# Designing a nanobody against a Sphingobium S24 family peptidase

The target was an S24 family peptidase from Sphingobium, possibly a single domain of it.

Target sequence: MSTPAERLRFARERAGFQSAKDAAASLGVPASTYIGHENGSRGIPRDRAPQYARKFKVTEEWLLYGKGEVDAEPEVPEGAERVVQVPLLGDVPAGPVREAVRHSRGFVLIPESEAPKDSYALRVSGESMNVHAPNGCTIIINPNDIDLFEGRRYVVRTGEGEATFKEYREGPARLVAVSTYDDYEDIRLGGEPIEVLGRVISVTTRL

Starting nanobody, numbered sequentially: DVQLVESGGGLVQPGGSLRLSCAASESISRRANRAWYRQGPGEQRELVAVIYSTGGTEYADSVKGRFTISRDNAKNMVYLLMSNLRPEDTAVYYCNRLGGRPWGQGTQVTVSS

Folding the sequences together gives this model.
């Protein structure tokens, strides 16, 4: 990534907007203005950069300067942030989460900004992701975010097996453990049928 | 709601060619990986080709050198160009993202003399 315009285009495409025009409409920005920022004919104004960064879920620092983390942390809204209950389930739900709630083991309280629609929680069993999610911790899953991108973490099912929690990497496409133990083998996506069940978006643990 | 639609199948003689198309709805990222799968009569669905977000490709051994996956991100389209078709390529072909659900209707390819 060498220019702010190139980073803006990357961020837009990664956020799922088909065209610069679609993104401009969603932002409420005149199409000609946004297109000029994305093609590099105009610099991205400092007072506009936060809007773009928020919309495409990237950091302002990375967008403007190419430094720091690409992915933005959720921002706290003005005033106190609301907390929502996310159902803690025993397994990945077969149907809508609202129907699985009758089998919940309880709820996890999560800031509303960190709990996308249909989010649910699972208890981690095992050590394959223990660097980020120790055995016994709780992970929050967004079942609607199923597109695989490098470095993101997902609940997946391989074949007819149980759901498992892995990190996706490319070159080649594979699911890897992120563990202090080194005896977990990578799962090549081209060689095994897999189902992506949702993105793991946060980890909660009791100390 | 149908998010991926396959087309372009048909009847072709051995040695022939077909190009399959996969149209994706706006809800699917233009940059996400895409894959073609196939399911022959009485067989399990198998992965045929992948095109990654980075543009890299991978193929099943049975189709290497004969099939080419490509994409047009501007149109949110993915293609499978199949050349030198053989009777064993007869199947319903499906387009999806890796690990995606649900499956579409697919498009039938029949290779027969």
């Amino acid at each position: 990534m060498s220019t702010p315009a190139e980073r803006l285009r990357f961020a837009r495409e990664r956020a799922g907007f088909q065209s610069a025009k679609d993104a401009a409409a969603s932002l409420g920005v005149p199409a000609s203005t946004y297109i000029g920022h994305e093609n590099g004919s105009r610099g991205i104004p400092r007072d506009r950069a936060p809007q773009y960064a928020r919309k495409f879920k990237v950091t302002e620092e990375w967008l403007l300067y190419g430094k720091g983390e690409v992915d933005a942390e959720p921002e706290v809204p003005e005033g106190a942030e609301r907390v929502v209950q996310v159902p803690l389930l025993g397994d990945v739900p077969a149907g809508p989460v609202r129907e699985a709630v009758r089998h919940s083991r309880g709820f996890v309280l999560i800031p509303e900004s960190e709990a996308p629609k249909d989010s649910y929680a699972l208890r981690v069993s095992g050590e394959s992701m223990n660097v980020h999610a120790p055995n016994g911790c709780t992970i929050i899953i967004n079942p609607n975010d199923i597109d695989l991108f490098e470095g993101r973490r997902y609940v997946v099912r391989t074949g007819e097996g149980e759901a498992t929690f892995k990190e996706y990497r490319e070159g080649p496409a594979r699911l890897v453990a992120v563990s202090t133990y080194d005896d977990y083998e990578d799962i090549r996506l081209g060689g095994e049928p897999i189902e992506v069940l949702g993105r793991v978006i946060s980890v909660t643990t009791r100390l | 709601d149908v998010q991926l639609v396959e087309s372009g199948g048909g009847l072709v003689q051995p040695g022939g060619s077909l190009r399959l198309s996969c149209a994706a709805s706006e809800s699917i990222s233009r940059r996400a990986n895409r894959a073609w799968y196939r399911q022959g009569p009485g067989e399990q669905r198998e992965l045929v080709a992948v095109i990654y977000s980075t543009g890299g490709t991978e193929y099943a051994d049975s189709v290497k050198g004969r099939f080419t996956i490509s994409r047009d991100n501007a149109k949110n389209m993915v293609y499978l160009l199949m050349s030198n078709l053989r009777p064993e390529d007869t199947a319903v072909y499906y387009c999806n993202r890796l690990g995606g659900r649900p499956w579409g209707q697919g498009t039938q390819v029949t290779v027969s003399s």

All structures and binding changes here were computational predictions, not experimental observations.

## Trial 1

When arginine 30 to lysine and glycine 99 to threonine were introduced into the starting binder, predicted binding improved. In CDR3, Gly99 had made a backbone hydrogen bond with the target's Val196. In a shifted pose, Thr99 bonded to the backbone of Ile194 instead and packed against it, although the binder's Arg101 lost its salt bridge to Glu195. Lys30 had no lasting contact, so threonine seemed the likelier contributor. This variant became the current lead.

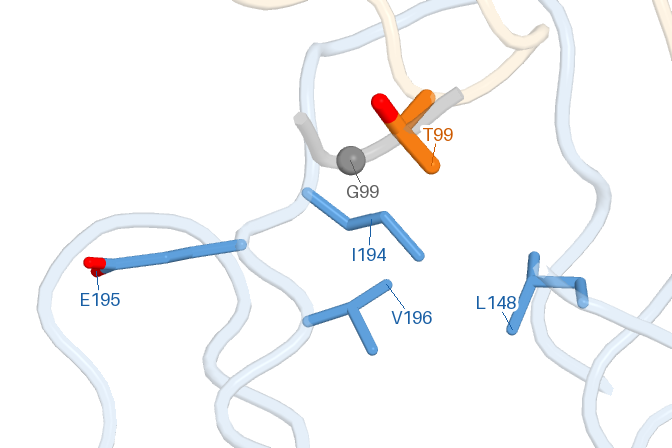
Glycine 99 to threonine beside the target's Leu148, Ile194, Glu195 and Val196, with the old side chain gray, the new one orange and target residues blue. Throughout, dashed lines are the polar contacts of just the one model drawn; the text goes by what most predictions agree on, which may be fewer bonds.

## Trial 2

The variant with tyrosine 52 to arginine and arginine 101 to leucine was predicted to associate less readily than the current lead. In CDR2, Tyr52 had rested against the target's Glu170 and Ala173 and hydrogen-bonded to the Ala173 backbone. Arg52 only grazed Glu170, despite their opposite charges. Leu101 extended its position's contact from the target's Pro193 to Ile194 and Glu195, apparently without compensating.

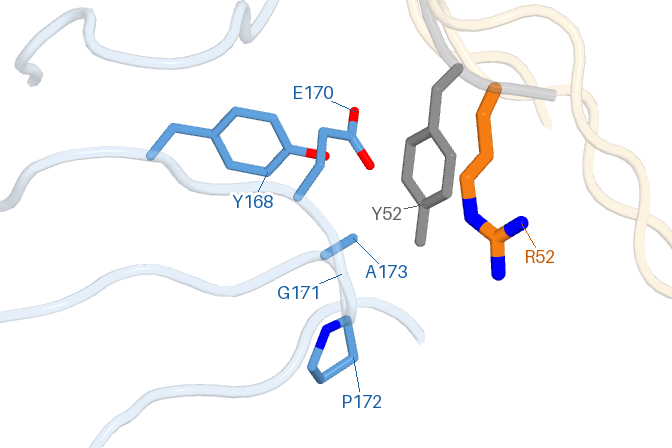
Tyrosine 52 to arginine, with the target's Glu170 and Ala173.

## Trial 3

Predicted affinity after isoleucine 28 to leucine and tyrosine 52 to aspartate stood above that of the current lead. The replaced residues did not explain this: Leu28 held no regular contact, and Asp52 gave up the target's Ala173 while placing a negative charge near Glu170. The pose moved, however, and new hydrogen bonds, from the binder's Ser53 to Glu170 and its Glu58 to the Ala173 backbone, may have outweighed that cost. Both replacements were carried forward.

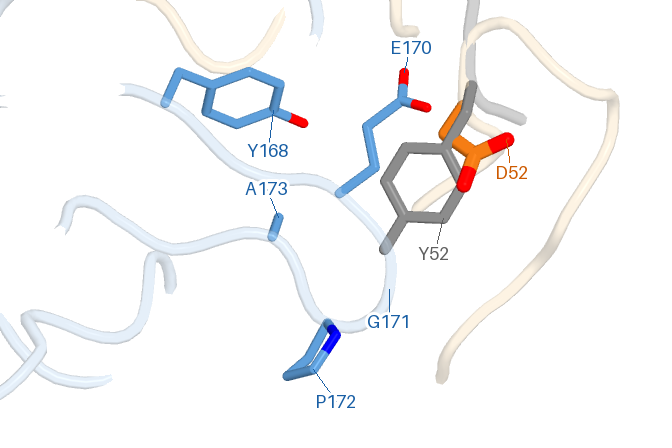
Tyrosine 52 to aspartate, with the target's loop from Glu170 to Ala173.

## Trial 4

There was reason to expect that arginine 31 to glycine and aspartate 52 to tyrosine would weaken binding. Position 31 merely brushed the target's Phe149 before and after. Tyr52 removed the charge repulsion and regained contact with Ala173, though without its earlier hydrogen bond. As the pose shifted, the binder's Glu58 lost Pro172 and Ala173, and its Leu47 lost Gly190, which perhaps cancelled the benefit.

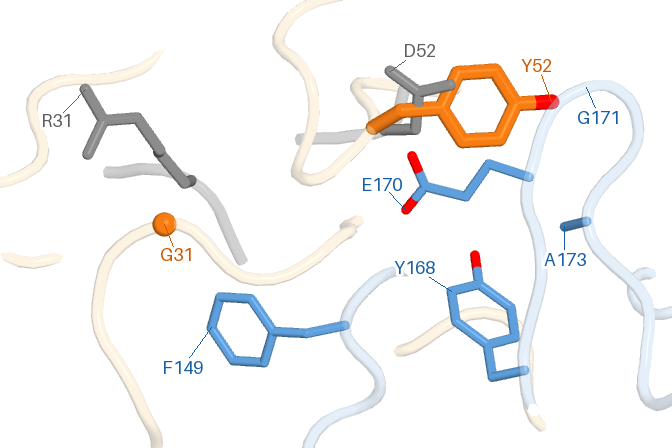
Aspartate 52 to tyrosine and arginine 31 to glycine, with the target's Phe149, Glu170 and Ala173.

## Trial 5

Together, arginine 31 to glycine, asparagine 33 to serine and aspartate 52 to tyrosine boosted predicted affinity. Only Ser33 distinguished this variant from the previous one, so it made the difference in this setting.

In CDR1, Asn33 had hydrogen-bonded to the target's Tyr168 and Leu148 backbone. Ser33 bonded backbone to backbone with Leu148, packed against Tyr168, and hydrogen-bonded to Tyr168 and Glu170. Its shorter side chain probably let the loop settle closer. Tyr52 also recovered its bond to the Ala173 backbone, while Gly31 stayed peripheral. This became the current lead.

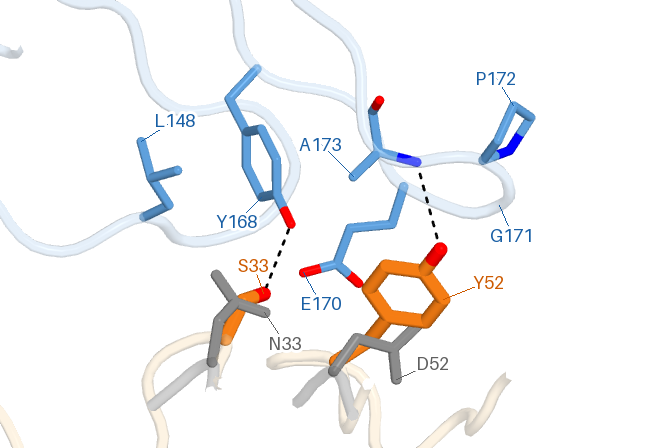
Aspartate 52 to tyrosine and asparagine 33 to serine, with the target's Leu148, Tyr168, Glu170 and Ala173.

## Trial 6

The bottom line on arginine 97 to valine and leucine 98 to isoleucine was much poorer predicted binding. Arg97 had lain against the target's Ile146 and hydrogen-bonded to its backbone. Valine, short and nonpolar, did neither. Ile98 kept the contact with Ala173 and added Leu189, so losing arginine was the more plausible cause.

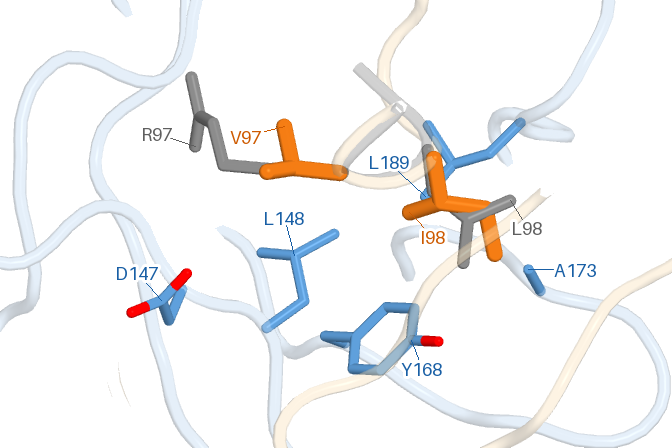
Leucine 98 to isoleucine and arginine 97 to valine near the target's Asp147, Leu148, Ala173 and Leu189, with the old binder superimposed on the new pose.

## Trial 7

When glycine 31 to phenylalanine and arginine 97 to tyrosine entered the current lead, predicted binding declined sharply. Phe31 reached the target's Glu13, Arg14 and Phe149, but the pose changed and the binder's Ser29 and Ala32 left Phe149. Tyr97 found no stable partner, suggesting that bulk could not substitute for arginine's hold on Ile146.

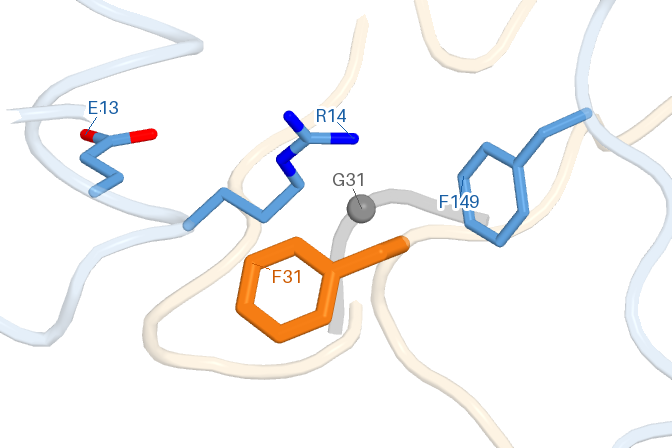
Glycine 31 to phenylalanine near the target's Glu13, Arg14 and Phe149, with the old binder superimposed on the new pose.

## Trial 8

The variant with leucine 28 to glutamate, tyrosine 52 to arginine and arginine 97 to glycine was predicted to associate less readily than the current lead. Glu28 made no sustained contact. Arg52 retained the target's Glu170 but lost Gly171 and Ala173, and Gly97 lost Ile146. The binder's Leu98 and Thr99 also released Ala173 and Ile194, hinting that Arg97 helped position CDR3.

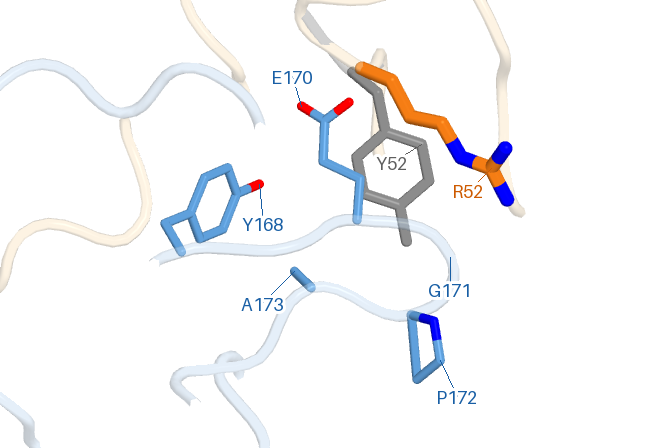
Tyrosine 52 to arginine, with the target's Tyr168 and residues Glu170 to Ala173.

## Trial 9

Predicted affinity after serine 53 to asparagine, threonine 99 to lysine and arginine 101 to valine stood far below that of the current lead. No reliable pose emerged, so only the old contacts offered clues. Ser53 had fitted against the target's Phe149 and hydrogen-bonded to Glu170 and the Glu150 backbone, an arrangement a larger residue might disrupt. Thr99 had held Ile194 and Arg101 had touched Pro193, so no single replacement could be blamed.

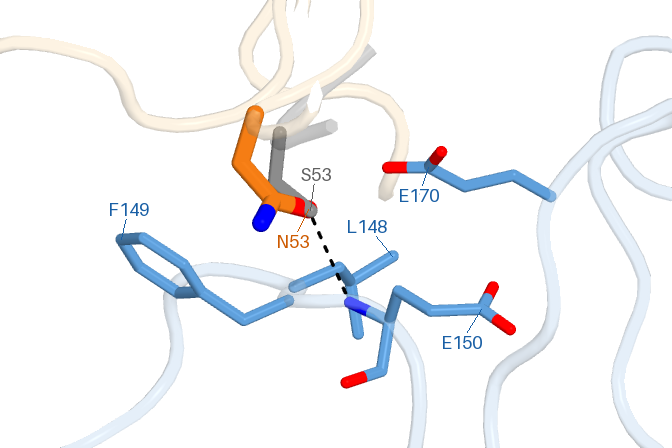
Serine 53 to asparagine, with the target's Phe149, Glu150 and Glu170.

## Trial 10

There was reason to expect weaker binding from lysine 30 to methionine, arginine 34 to histidine and tyrosine 52 to phenylalanine. Position 30 had little contact either way. Arg34 had formed a salt bridge with the target's Asp147, which the shorter, mostly neutral histidine lost. Phe52 preserved the ring's packing but lacked the hydroxyl that had bonded to Ala173. The binder's Arg97 took up a salt bridge with Asp147 while losing its bond to Ile146.

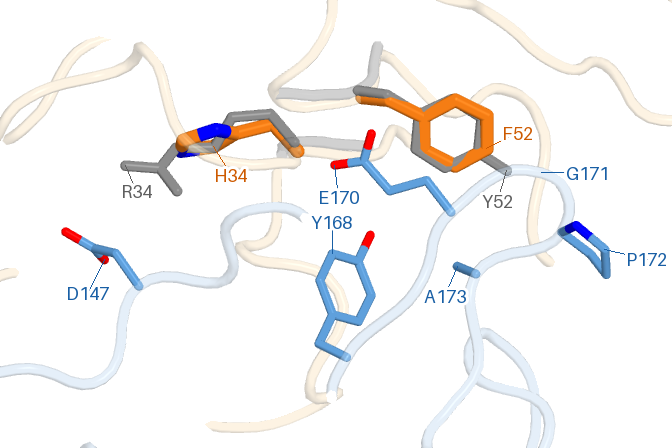
Tyrosine 52 to phenylalanine and arginine 34 to histidine, with the target's Asp147, Glu170 and Ala173.

## Trial 11

The combination of glycine 31 to asparagine, serine 53 to arginine and arginine 97 to valine severely compromised predicted affinity. The binder could not be placed with confidence. Removing both the Ser53 hydrogen bonds and the Arg97 contact with the target's Ile146 plausibly cost it support in CDR2 and CDR3 at once.

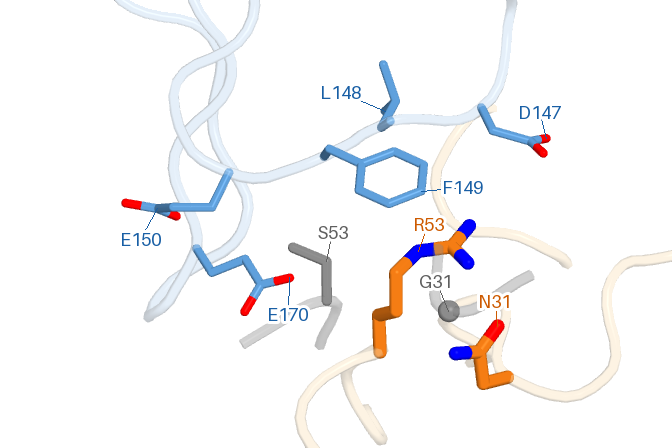
Serine 53 to arginine and glycine 31 to asparagine, with the target's Asp147, Phe149, Glu150 and Glu170.

## Trial 12

The bottom line on leucine 28 to isoleucine, arginine 34 to methionine and threonine 99 to leucine was poorer predicted binding. Position 28 remained marginal. Uncharged Met34 lost the target's Asp147, and the binder's Arg97 again traded its Ile146 bond for that salt bridge. Leu99 nestled among the target's Leu148, Leu189, Ile194 and Val196 but lacked the backbone bond to Ile194. The added hydrophobic contact apparently could not offset these polar losses.

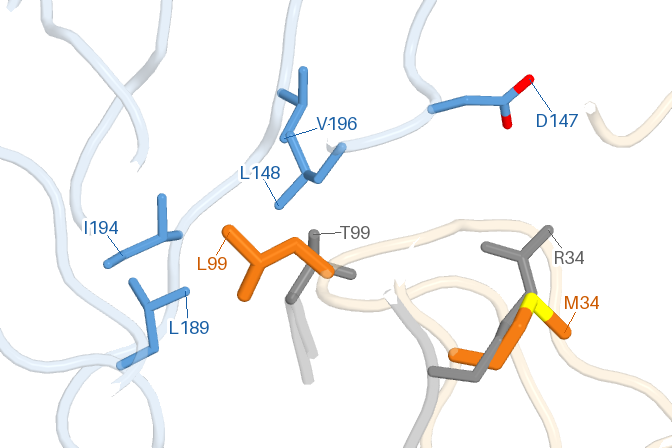
Threonine 99 to leucine and arginine 34 to methionine, with the target's Asp147, Leu148, Leu189, Ile194 and Val196.

## Trial 13

With serine 33 to proline and leucine 98 to arginine introduced, predicted binding fell steeply, and no dependable pose remained. Proline has neither a backbone NH nor a hydroxyl, so it probably could not reproduce Ser33's bonds to the target's Leu148, Tyr168 and Glu170. Arg98 also put a charge where leucine had made nonpolar contact with Ala173.

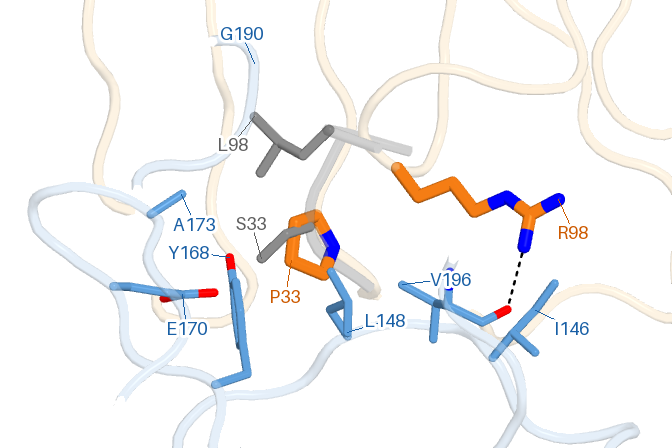
Leucine 98 to arginine and serine 33 to proline, with the target's Leu148, Tyr168, Glu170 and Ala173.

## Trial 14

The variant with alanine 32 to lysine and threonine 99 to tryptophan was predicted to associate far less readily than the current lead. Lys32 gained a salt bridge with the target's Asp147 but lost alanine's contact with Phe149. Trp99 spread across a patch including Leu148, Leu175 and Leu189, without the backbone bond to Ile194. The larger side chains may have forced the accompanying change of pose, which separated the binder's Ser29 from Asp147.

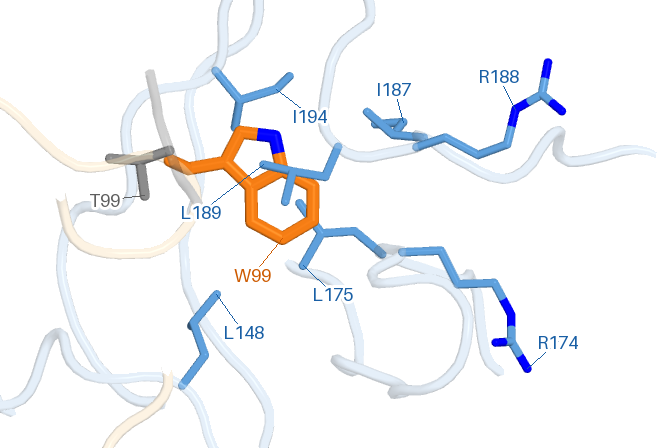
Threonine 99 to tryptophan, with the target's Leu148, Leu175, Leu189 and Ile194.

## Trial 15

Predicted affinity after tyrosine 52 to aspartate and glutamate 58 to leucine stood far below that of the current lead. Asp52 lost the target's Gly171 and Ala173 and again sat near the like-charged Glu170. Glu58 had been only lightly engaged, and Leu58 made no persistent contact. In trial 3, Glu58 had bonded to Ala173 alongside Asp52, so aspartate's earlier success may have depended on that support or on having Asn33.

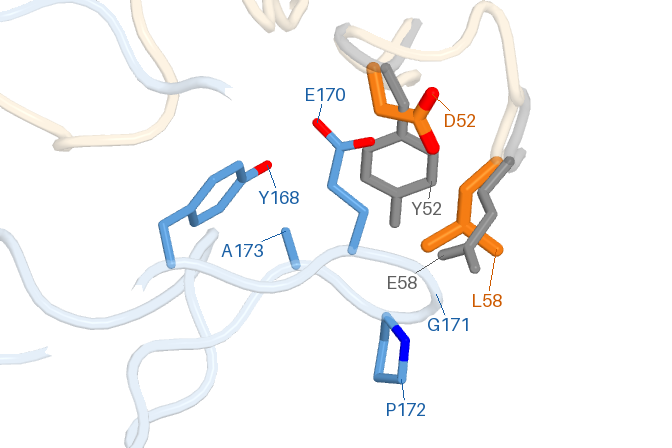
Tyrosine 52 to aspartate and glutamate 58 to leucine, with the target's residues Glu170 to Ala173.

## What this target wants from a binder

The best design came from trial 5, with a confidently modelled interface and much stronger predicted binding than the start. It carried Leu28, Lys30, Gly31, Ser33 and Thr99, with the original Tyr52 restored.

Final sequence: DVQLVESGGGLVQPGGSLRLSCAASESLSKGASRAWYRQGPGEQRELVAVIYSTGGTEYADSVKGRFTISRDNAKNMVYLLMSNLRPEDTAVYYCNRLTGRPWGQGTQVTVSS

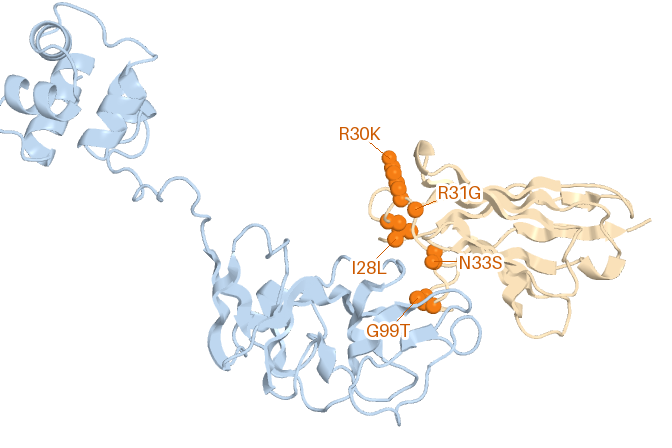
The final complex, with the target pale blue, the binder pale orange and side chains that differ from the start as orange spheres.

The predictions favored small polar binder residues along the target's loops: Ser29 at Asp147, Ser33 at Leu148, Tyr168 and Glu170, and Ser53 and Thr54 at Glu150 and Glu170. Ser33 had the clearest support, since most other effects came from combined replacements. With it present, Tyr52 was preferred, offering a ring for packing and a hydroxyl for the Ala173 backbone. Compact Ala32 fitted against Asp147 and Phe149.

They also favored keeping the binder's Arg34 for the Asp147 salt bridge and Arg97 for Ile146; every variant lacking either fared worse. In CDR3, nonpolar Leu98 suited the target's Ala173, and modest-sized Thr99 accompanied the backbone pairing with Ile194.

The predictions argued against proline at binder position 33, arginine at 52 or 98, and larger side chains at 32, 53 or 99. Extra hydrophobic contact or a new salt bridge was generally a poor exchange for the established hydrogen bonds.